The target is uL29, a small protein of the bacterial large ribosomal subunit. The site is a mostly helical surface that mixes charged and hydrophobic side chains, and the binder is an antibody Fv.

Target sequence: MSKIADFKELTIKELEARKSELRHEAFNLRIQQQGGQLEKPHLLRSIRRDAARIETVLAEKRNAAKSAK

Starting antibody: VH: QVQLQQSGPDVVRPGVSVKISCKGSGYDFTDHAMHWVKQSHAKSLEWIGVILPEFEYEKYNQKFKGKAAITVDKSSSTAYLELARLTSEDSAIYYCASDEEYGPMAYWGQGTSVTVSS VL: DIVLTQSPATLSVTPGDSVSLSCRASQTINIILHWYQQKSHESPRLLIKYATRLESGIPSRFSGSGSGTDFTLSINSVETEDFGMYFCQQGRMFLSTFGAGTKLELK

Structure prediction before any mutation:
């Protein structure tokens, strides 16, 4: 999984697209977990953590954009 | 420098299995997904599947379920593709590729030729 | 499954020509589309990521555009080293697909 430093190299549009993919995959894994079929529960936790890291980076980039104007 | 070094070419008989290796160096192997891609005589690329080494979580293209098995050895930074019950349709060049930031395949191995001969 | 349709299948040009290669997705993939070049006897090489972002070390004559379902790779003033195959890829994390490719060849 990517570290927060790797996410800082992405643009806002790239981060938004990546977040959408992580939300989609987290939803799929939750369905598997609810059905008792999730063999790798640590994966779901890690995907949620990466989504949170992306949200932090998005907030920083959006704030920087406001300060520039 | 990131390098993906694949095992050498294989010529095998129909019905047997082959296992291709891909050793990654110059980066944190466990932090990046490893993909496998087939290139047939038509020069088309087909995505076989992916593994996340940290979790040993793999996912496959539906077309390759039952044919391909992707594994890793984290201690040697090596990914493997095993192809079962080979037929002439499995003759191709097989690439490993490491992703960048969850998607772009930024680094590619040199390819491994598999030839299935009667 | 997301199908990527590349056109044309073959593009014959003279060095110095400017060309555009098309990739159309069967459903929206936002901007998660990547372009690869493959020269004869070589592995694929990442050219463009996220539809428009040029990979480090790639000449600026290459550019990408599009979002959603319609994507274009443009080469301004083709050089002889550019001949080969070009593939688009939808870069979803756990299920990826490639287009069939466009062959760029000398006229």

Antibody residues carry HC or LC for the heavy or light chain, each numbered sequentially, and residues without a prefix belong to the target. Nothing here is measured: structures and binding effects are both computational predictions. Each trial changes the template, meaning the best design so far.

## Trial 1: HC Y57W and HC E100K

Will HC Y57W with HC E100K bind the target worse? No, it is predicted to bind better, and both changes enter the template.

The larger HC W57 keeps tyrosine's contact with L43 and also reaches K40. HC E100 has no steady partner, while lysine just grazes D6, where a positive charge plausibly fits better. Either change could supply the gain.

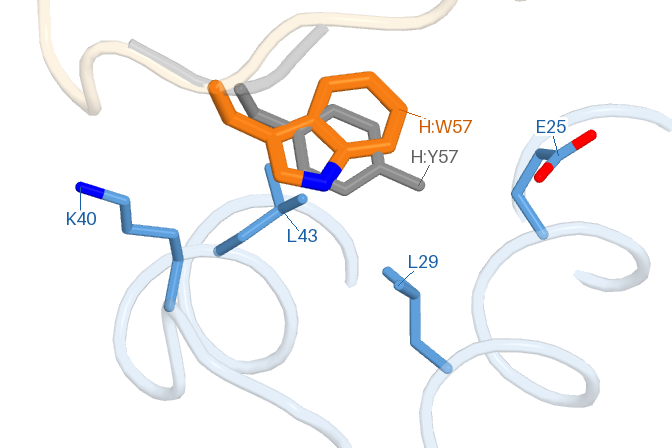
HC Y57W near E25, L29, K40 and L43, with the old side chain gray, the new one orange and target residues blue. Throughout, dashed lines are the polar contacts of just the one model drawn; the text counts only contacts that most of the models share.

## Trial 2: LC N30L and LC F94A

Do LC N30L and LC F94A improve, impair or maintain binding? They are predicted to impair it severely, so the template stays.

In the template, LC N30 only brushes A17, while LC F94 rests against E25 and I47. Alanine may leave a gap there, but the variant cannot be placed reliably enough to tell.

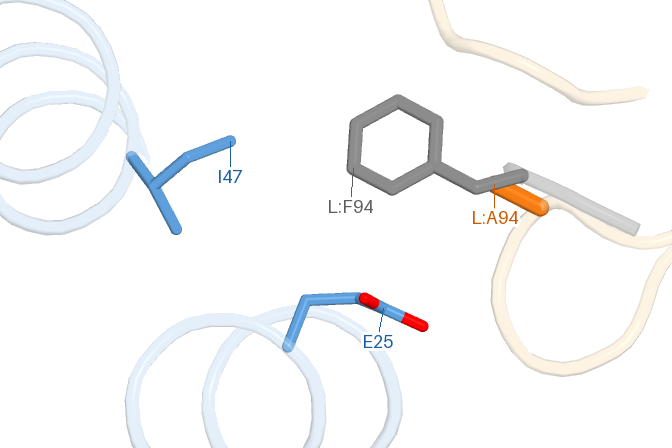
LC F94A near E25 and I47, with the variant laid onto the template's pose.

## Trial 3: LC I32L and LC Y50I

Should LC I32L with LC Y50I be avoided? Yes, predicted binding drops sharply.

LC I32 sits against A17, R18 and E21, and LC Y50 covers L10 and E14 while hydrogen bonding to R18. Isoleucine cannot make that side-chain bond, a possible cost, though the variant's binding geometry is uncertain.

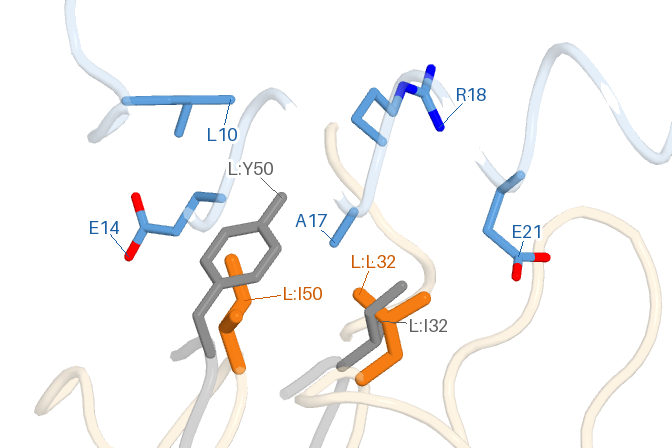
LC I32L and LC Y50I beside L10, E14, A17, R18 and E21.

## Trial 4: HC E56D and HC E101I

Is the HC E56D, HC E101I variant going to bind worse? No, it is modelled as better and becomes the template.

HC E56 hardly reaches K40, whereas aspartate forms a salt bridge and a backbone hydrogen bond with it. HC E101 contacts D6, F7 and L10, holding its negative charge close to acidic D6 and E9. Isoleucine touches M1 instead and probably relieves that repulsion.

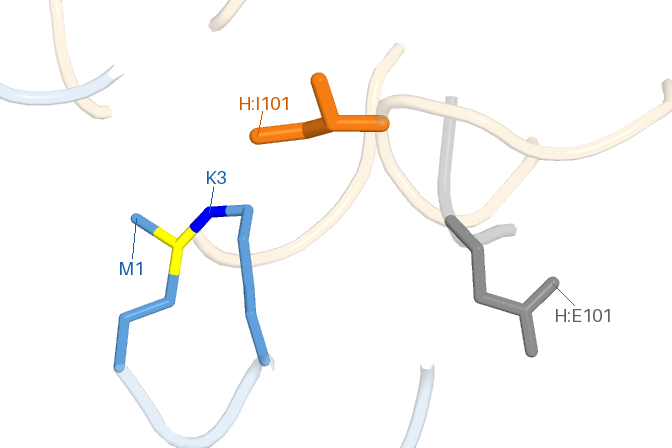
HC E101I near M1 and K3, with the old binder laid onto the new pose.

## Trial 5: LC R53Q and LC R92H

What do LC R53Q and LC R92H do to binding? They are expected to impair it.

LC R53 forms a salt bridge with E14 and bonds to the backbone of E9. Glutamine offers only a hydrogen bond to E14, while LC H92 touches E21 as arginine does. Both changes remove positive charge beside a glutamate, which may explain the decline.

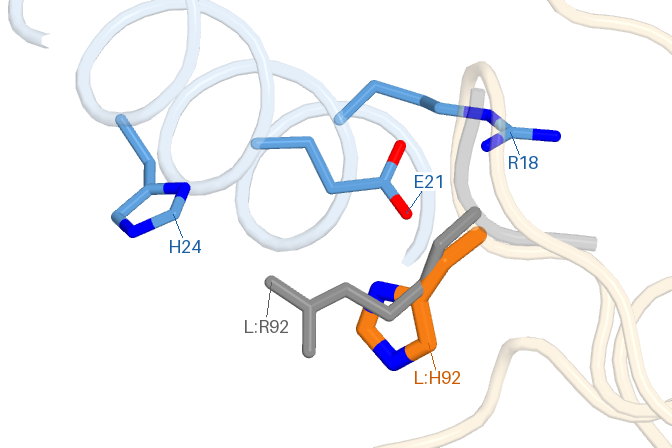
LC R92H beside R18, E21 and H24.

## Trial 6: HC W57V and HC Y102F

Is HC W57V with HC Y102F a pair to avoid? Yes, computed binding drops.

HC V57 still meets K40 and L43, with a smaller side chain. HC F102 keeps R18 and L22 and trades F7 for M1, but loses tyrosine's hydrogen bond to D50 and its backbone bond to R18. Either thinner packing or lost bonds could be responsible.

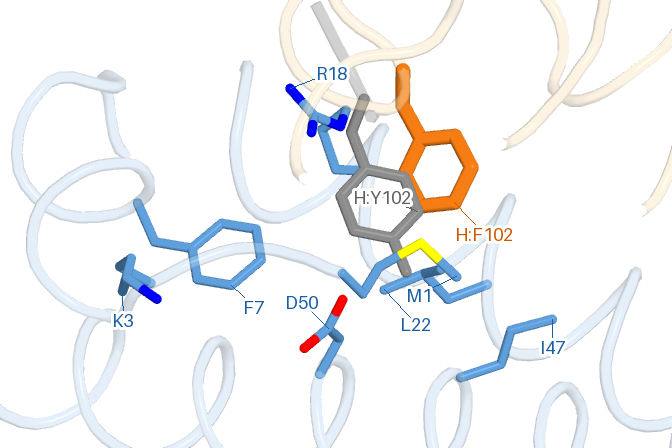
HC Y102F among M1, K3, F7, R18, L22, I47 and D50.

## Trial 7: LC I32V and LC R53H

Will LC I32V and LC R53H make binding worse? Yes, the prediction is far worse.

The smaller LC V32 touches E21 in place of A17 and R18. LC H53 hydrogen bonds to E14 but gives up the salt bridge and the bond to E9. As with glutamine, arginine's reach and charge may be missed.

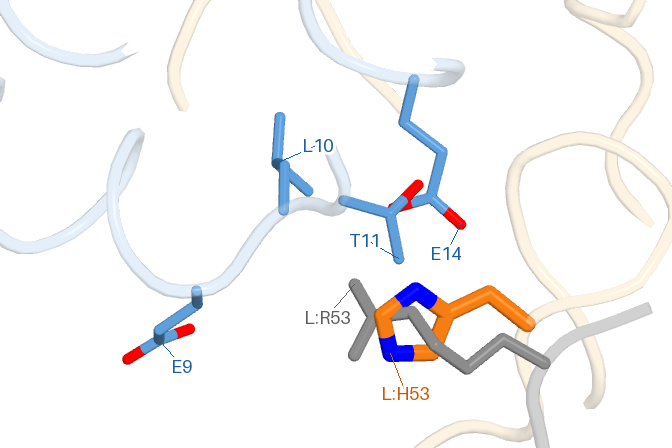
LC R53H near E9, L10, T11 and E14.

## Trial 8: LC Y50E and LC R92M

Do LC Y50E and LC R92M help, hurt or change little? They are predicted to hurt badly.

LC E50 turns tyrosine's hydrogen bond with R18 into a salt bridge, but loses L10 and puts an acid against E14, which probably repels it. LC M92 adds contact with R18 yet leaves E21 facing an uncharged side chain. HC Y102 also loses its hold on R18.

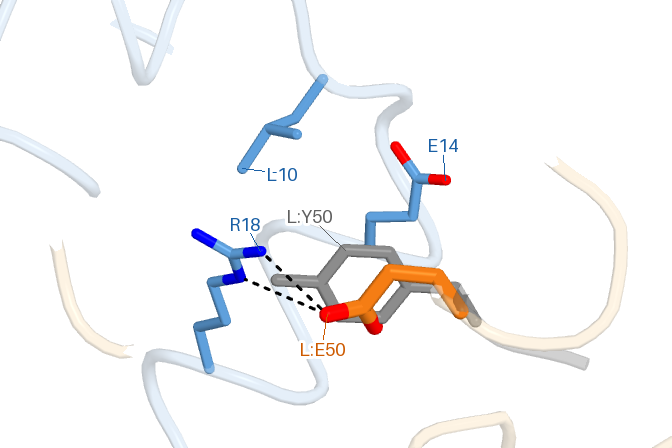
LC Y50E beside L10, E14 and R18.

## Trial 9: HC Y102F and LC Y50H

Should HC Y102F with LC Y50H be avoided? Not necessarily: predicted binding is about the same, and the template stays.

HC F102 only skims M1 and R18, giving up F7, L22 and D50. LC H50 leaves L10 and hydrogen bonds to E14 instead of R18. The contacts do not explain why these losses cost so little.

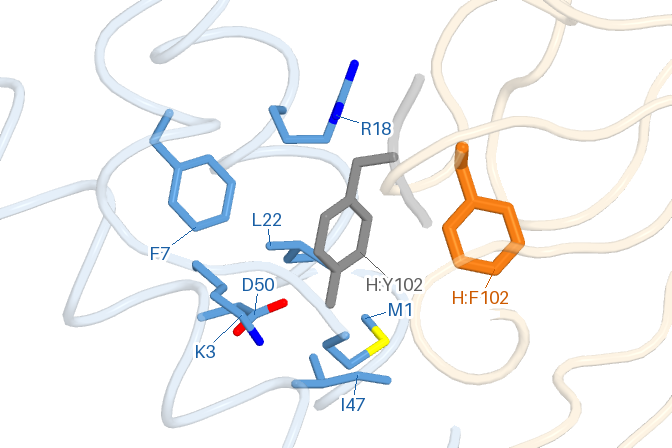
HC Y102F with M1, K3, F7, R18, L22, I47 and D50.

## Trial 10: HC Y102D and LC R53K

Does HC Y102D with LC R53K bind worse? Yes, much worse in the prediction.

LC K53 preserves arginine's bonds to E9 and E14. HC D102 gains a salt bridge with R18 but loses F7, L22 and D50. A short acid near hydrophobic residues and another aspartate looks the likelier problem, although the pair does not isolate it.

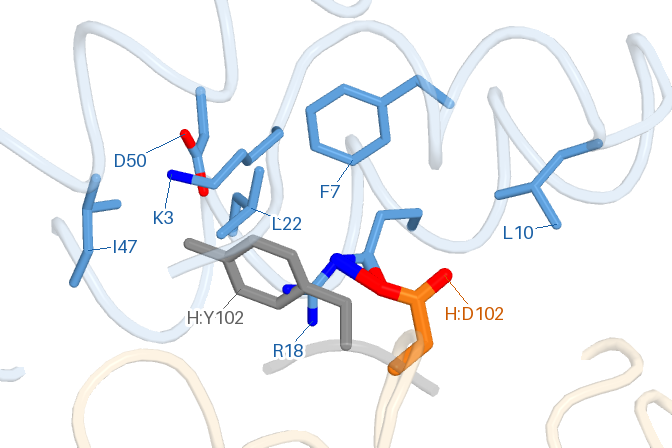
HC Y102D among K3, F7, L10, R18, L22, I47 and D50.

## Trial 11: HC K100R and HC Y102E

How does binding respond to HC K100R and HC Y102E? It is expected to weaken.

In this template HC K100 forms salt bridges with D6 and E9, and arginine keeps only E9. HC E102 touches M1 and pairs with R18, but that charge attraction apparently fails to offset the combined losses, which include F7, L22 and D50.

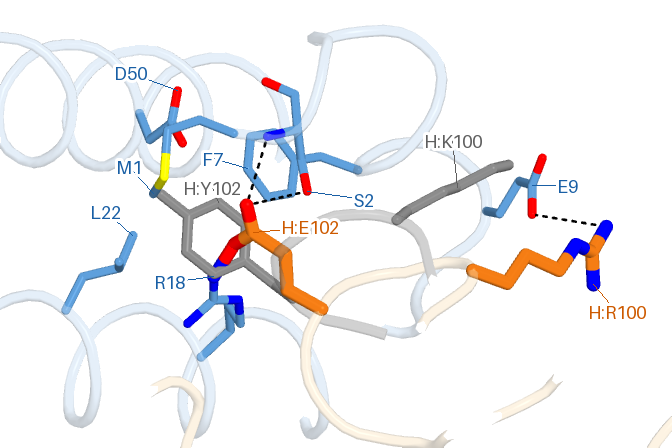
HC Y102E and HC K100R near M1, S2, F7, E9, R18, L22 and D50.

## Trial 12: HC Y102E and LC I32L

Should a designer steer clear of HC Y102E with LC I32L? Yes, modelled binding falls.

Of tyrosine's partners, HC E102 retains only R18, this time without a salt bridge. LC L32 keeps A17 and swaps R18 for E21, and LC Y50 loses its bond to R18. A looser fit around that arginine may contribute.

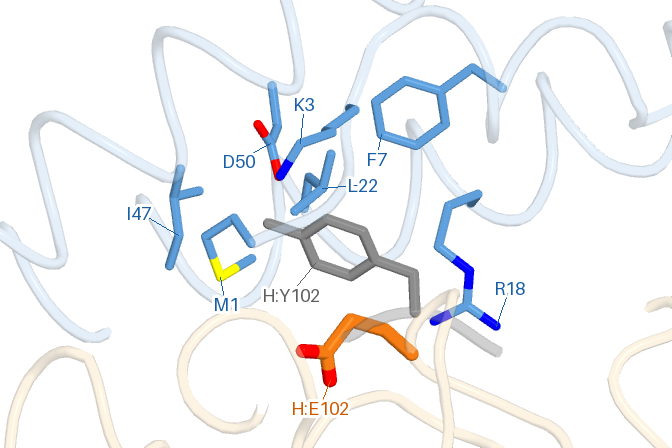
HC Y102E among M1, K3, F7, R18, L22, I47 and D50.

## Trial 13: HC W57Y and LC F94L

Are HC W57Y and LC F94L going to weaken binding? No, predicted binding improves, and both are carried forward.

Tryptophan lies against K40 and L43, whereas the restored HC Y57 contacts L29, L38 and L43 and hydrogen bonds to E25. LC L94 gives up phenylalanine's contacts with E25 and I47, and HC K59 gains a salt bridge to E25. Perhaps the smaller leucine opens E25 to the heavy chain. The gain comes even though HC Y102 loses F7 and its hydrogen bonds to R18 and D50.

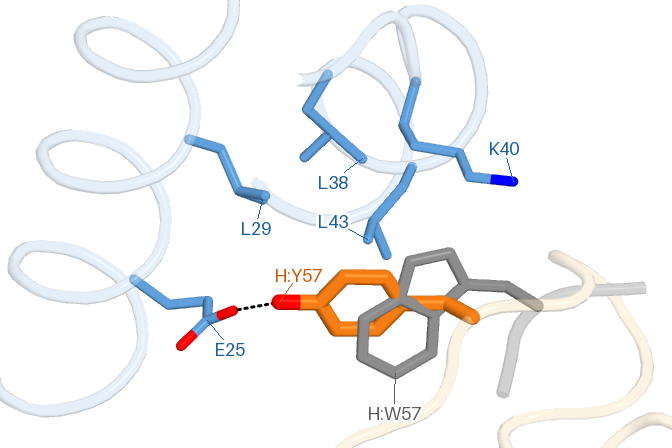
HC W57Y beside E25, L29, L38, K40 and L43.

## Trial 14: HC Y102E and LC I31K

Do HC Y102E and LC I31K strengthen, weaken or preserve binding? They are predicted to weaken it greatly.

The template's HC Y102 rests on R18 and L22, and LC I31 on K13, E14 and A17. Both become charged, and the new lysine could repel K13. With no trustworthy structure for the variant, that remains a guess.

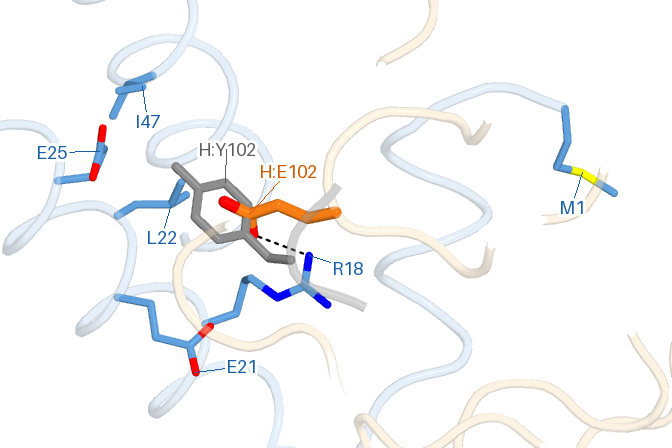
HC Y102E near M1, R18, E21, L22, E25 and I47.

## Trial 15: HC K100D and LC M93F

Should HC K100D with LC M93F be avoided? Yes, computed binding falls steeply.

HC D100 exchanges lysine's salt bridge to D6 for one to R18, returning an acid to a position that otherwise faces acidic residues. LC F93 keeps H24 and the backbone bond to E21 but leaves E25. The charge reversal is a plausible cause, though the bulkier ring may contribute.

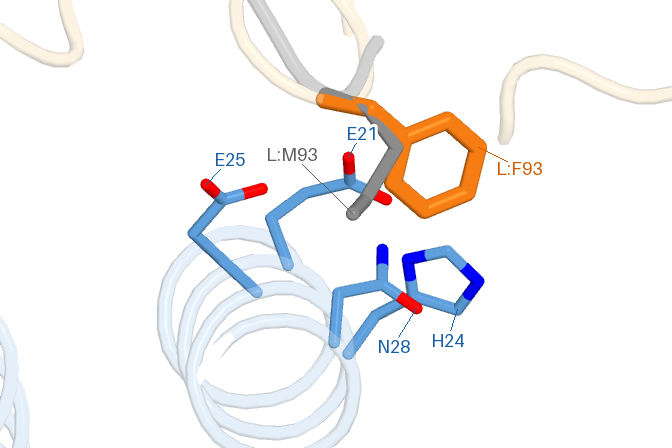
LC M93F beside E21, H24, E25 and N28.

## Trial 16: HC Y57T and HC Y102M

Will HC Y57T with HC Y102M bind worse? Yes, it is predicted to.

HC T57 touches K40 and L43 but loses E25, L29 and L38. HC M102 keeps R18 and L22, adding F7 and a backbone bond to R18. The antibody also shifts, and HC F55 and HC D56 lose their backbone bonds to K40, so the cost may lie in that loop.

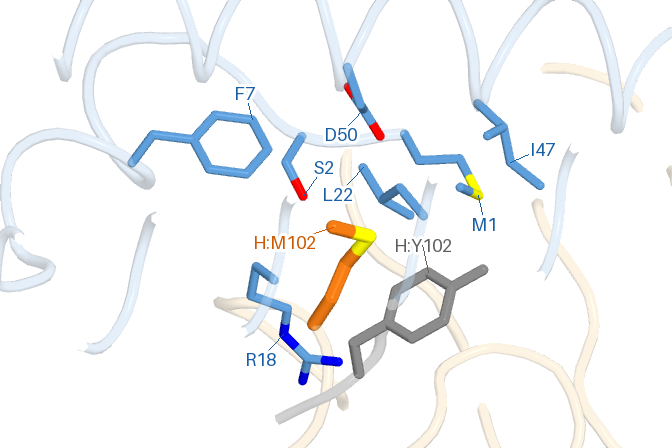
HC Y102M among M1, S2, F7, R18, L22, I47 and D50.

## What the target wants

The best design comes from trial 13 and is predicted to bind far better than the start. It carries HC E56D, HC E100K, HC E101I and LC F94L, with HC Y57 restored.

Final antibody: VH: QVQLQQSGPDVVRPGVSVKISCKGSGYDFTDHAMHWVKQSHAKSLEWIGVILPEFDYEKYNQKFKGKAAITVDKSSSTAYLELARLTSEDSAIYYCASDKIYGPMAYWGQGTSVTVSS VL: DIVLTQSPATLSVTPGDSVSLSCRASQTINIILHWYQQKSHESPRLLIKYATRLESGIPSRFSGSGSGTDFTLSINSVETEDFGMYFCQQGRMLLSTFGAGTKLELK

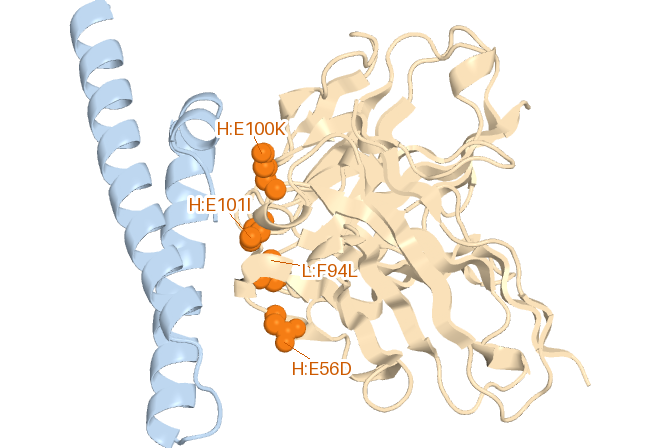
The final complex, with the target pale blue, the binder pale orange and side chains that differ from the start as orange spheres.

Because every trial pairs its changes, preferences at single positions are inferences. In the heavy chain, the predictions favor aromatic HC F55 and HC Y57 around L43, with HC D56 beside K40 and HC K59 paired with E25. Near acidic D6 and E9, they favor positive HC K100 and uncharged HC I101. HC Y102 suits R18 and L22, although phenylalanine is tolerated in one pairing and the bond to D50 appears dispensable.

In the light chain, they favor hydrophobic LC I31 and LC I32 along the helix from K13 to E21, a polar ring such as LC Y50 beside E14 and R18, and positive LC R53 and LC R92 facing E14 and E21. Flexible LC M93 lies against H24 and E25, and LC L94 fits without a steady contact.

The predictions argue against acids at HC 100 to 102 or LC 50, and against removing the light chain's positive charges at this interface. Every variant that places a new acid in a salt bridge with R18 fares worse, so an added charge is best judged against all its neighbors and the packing it replaces.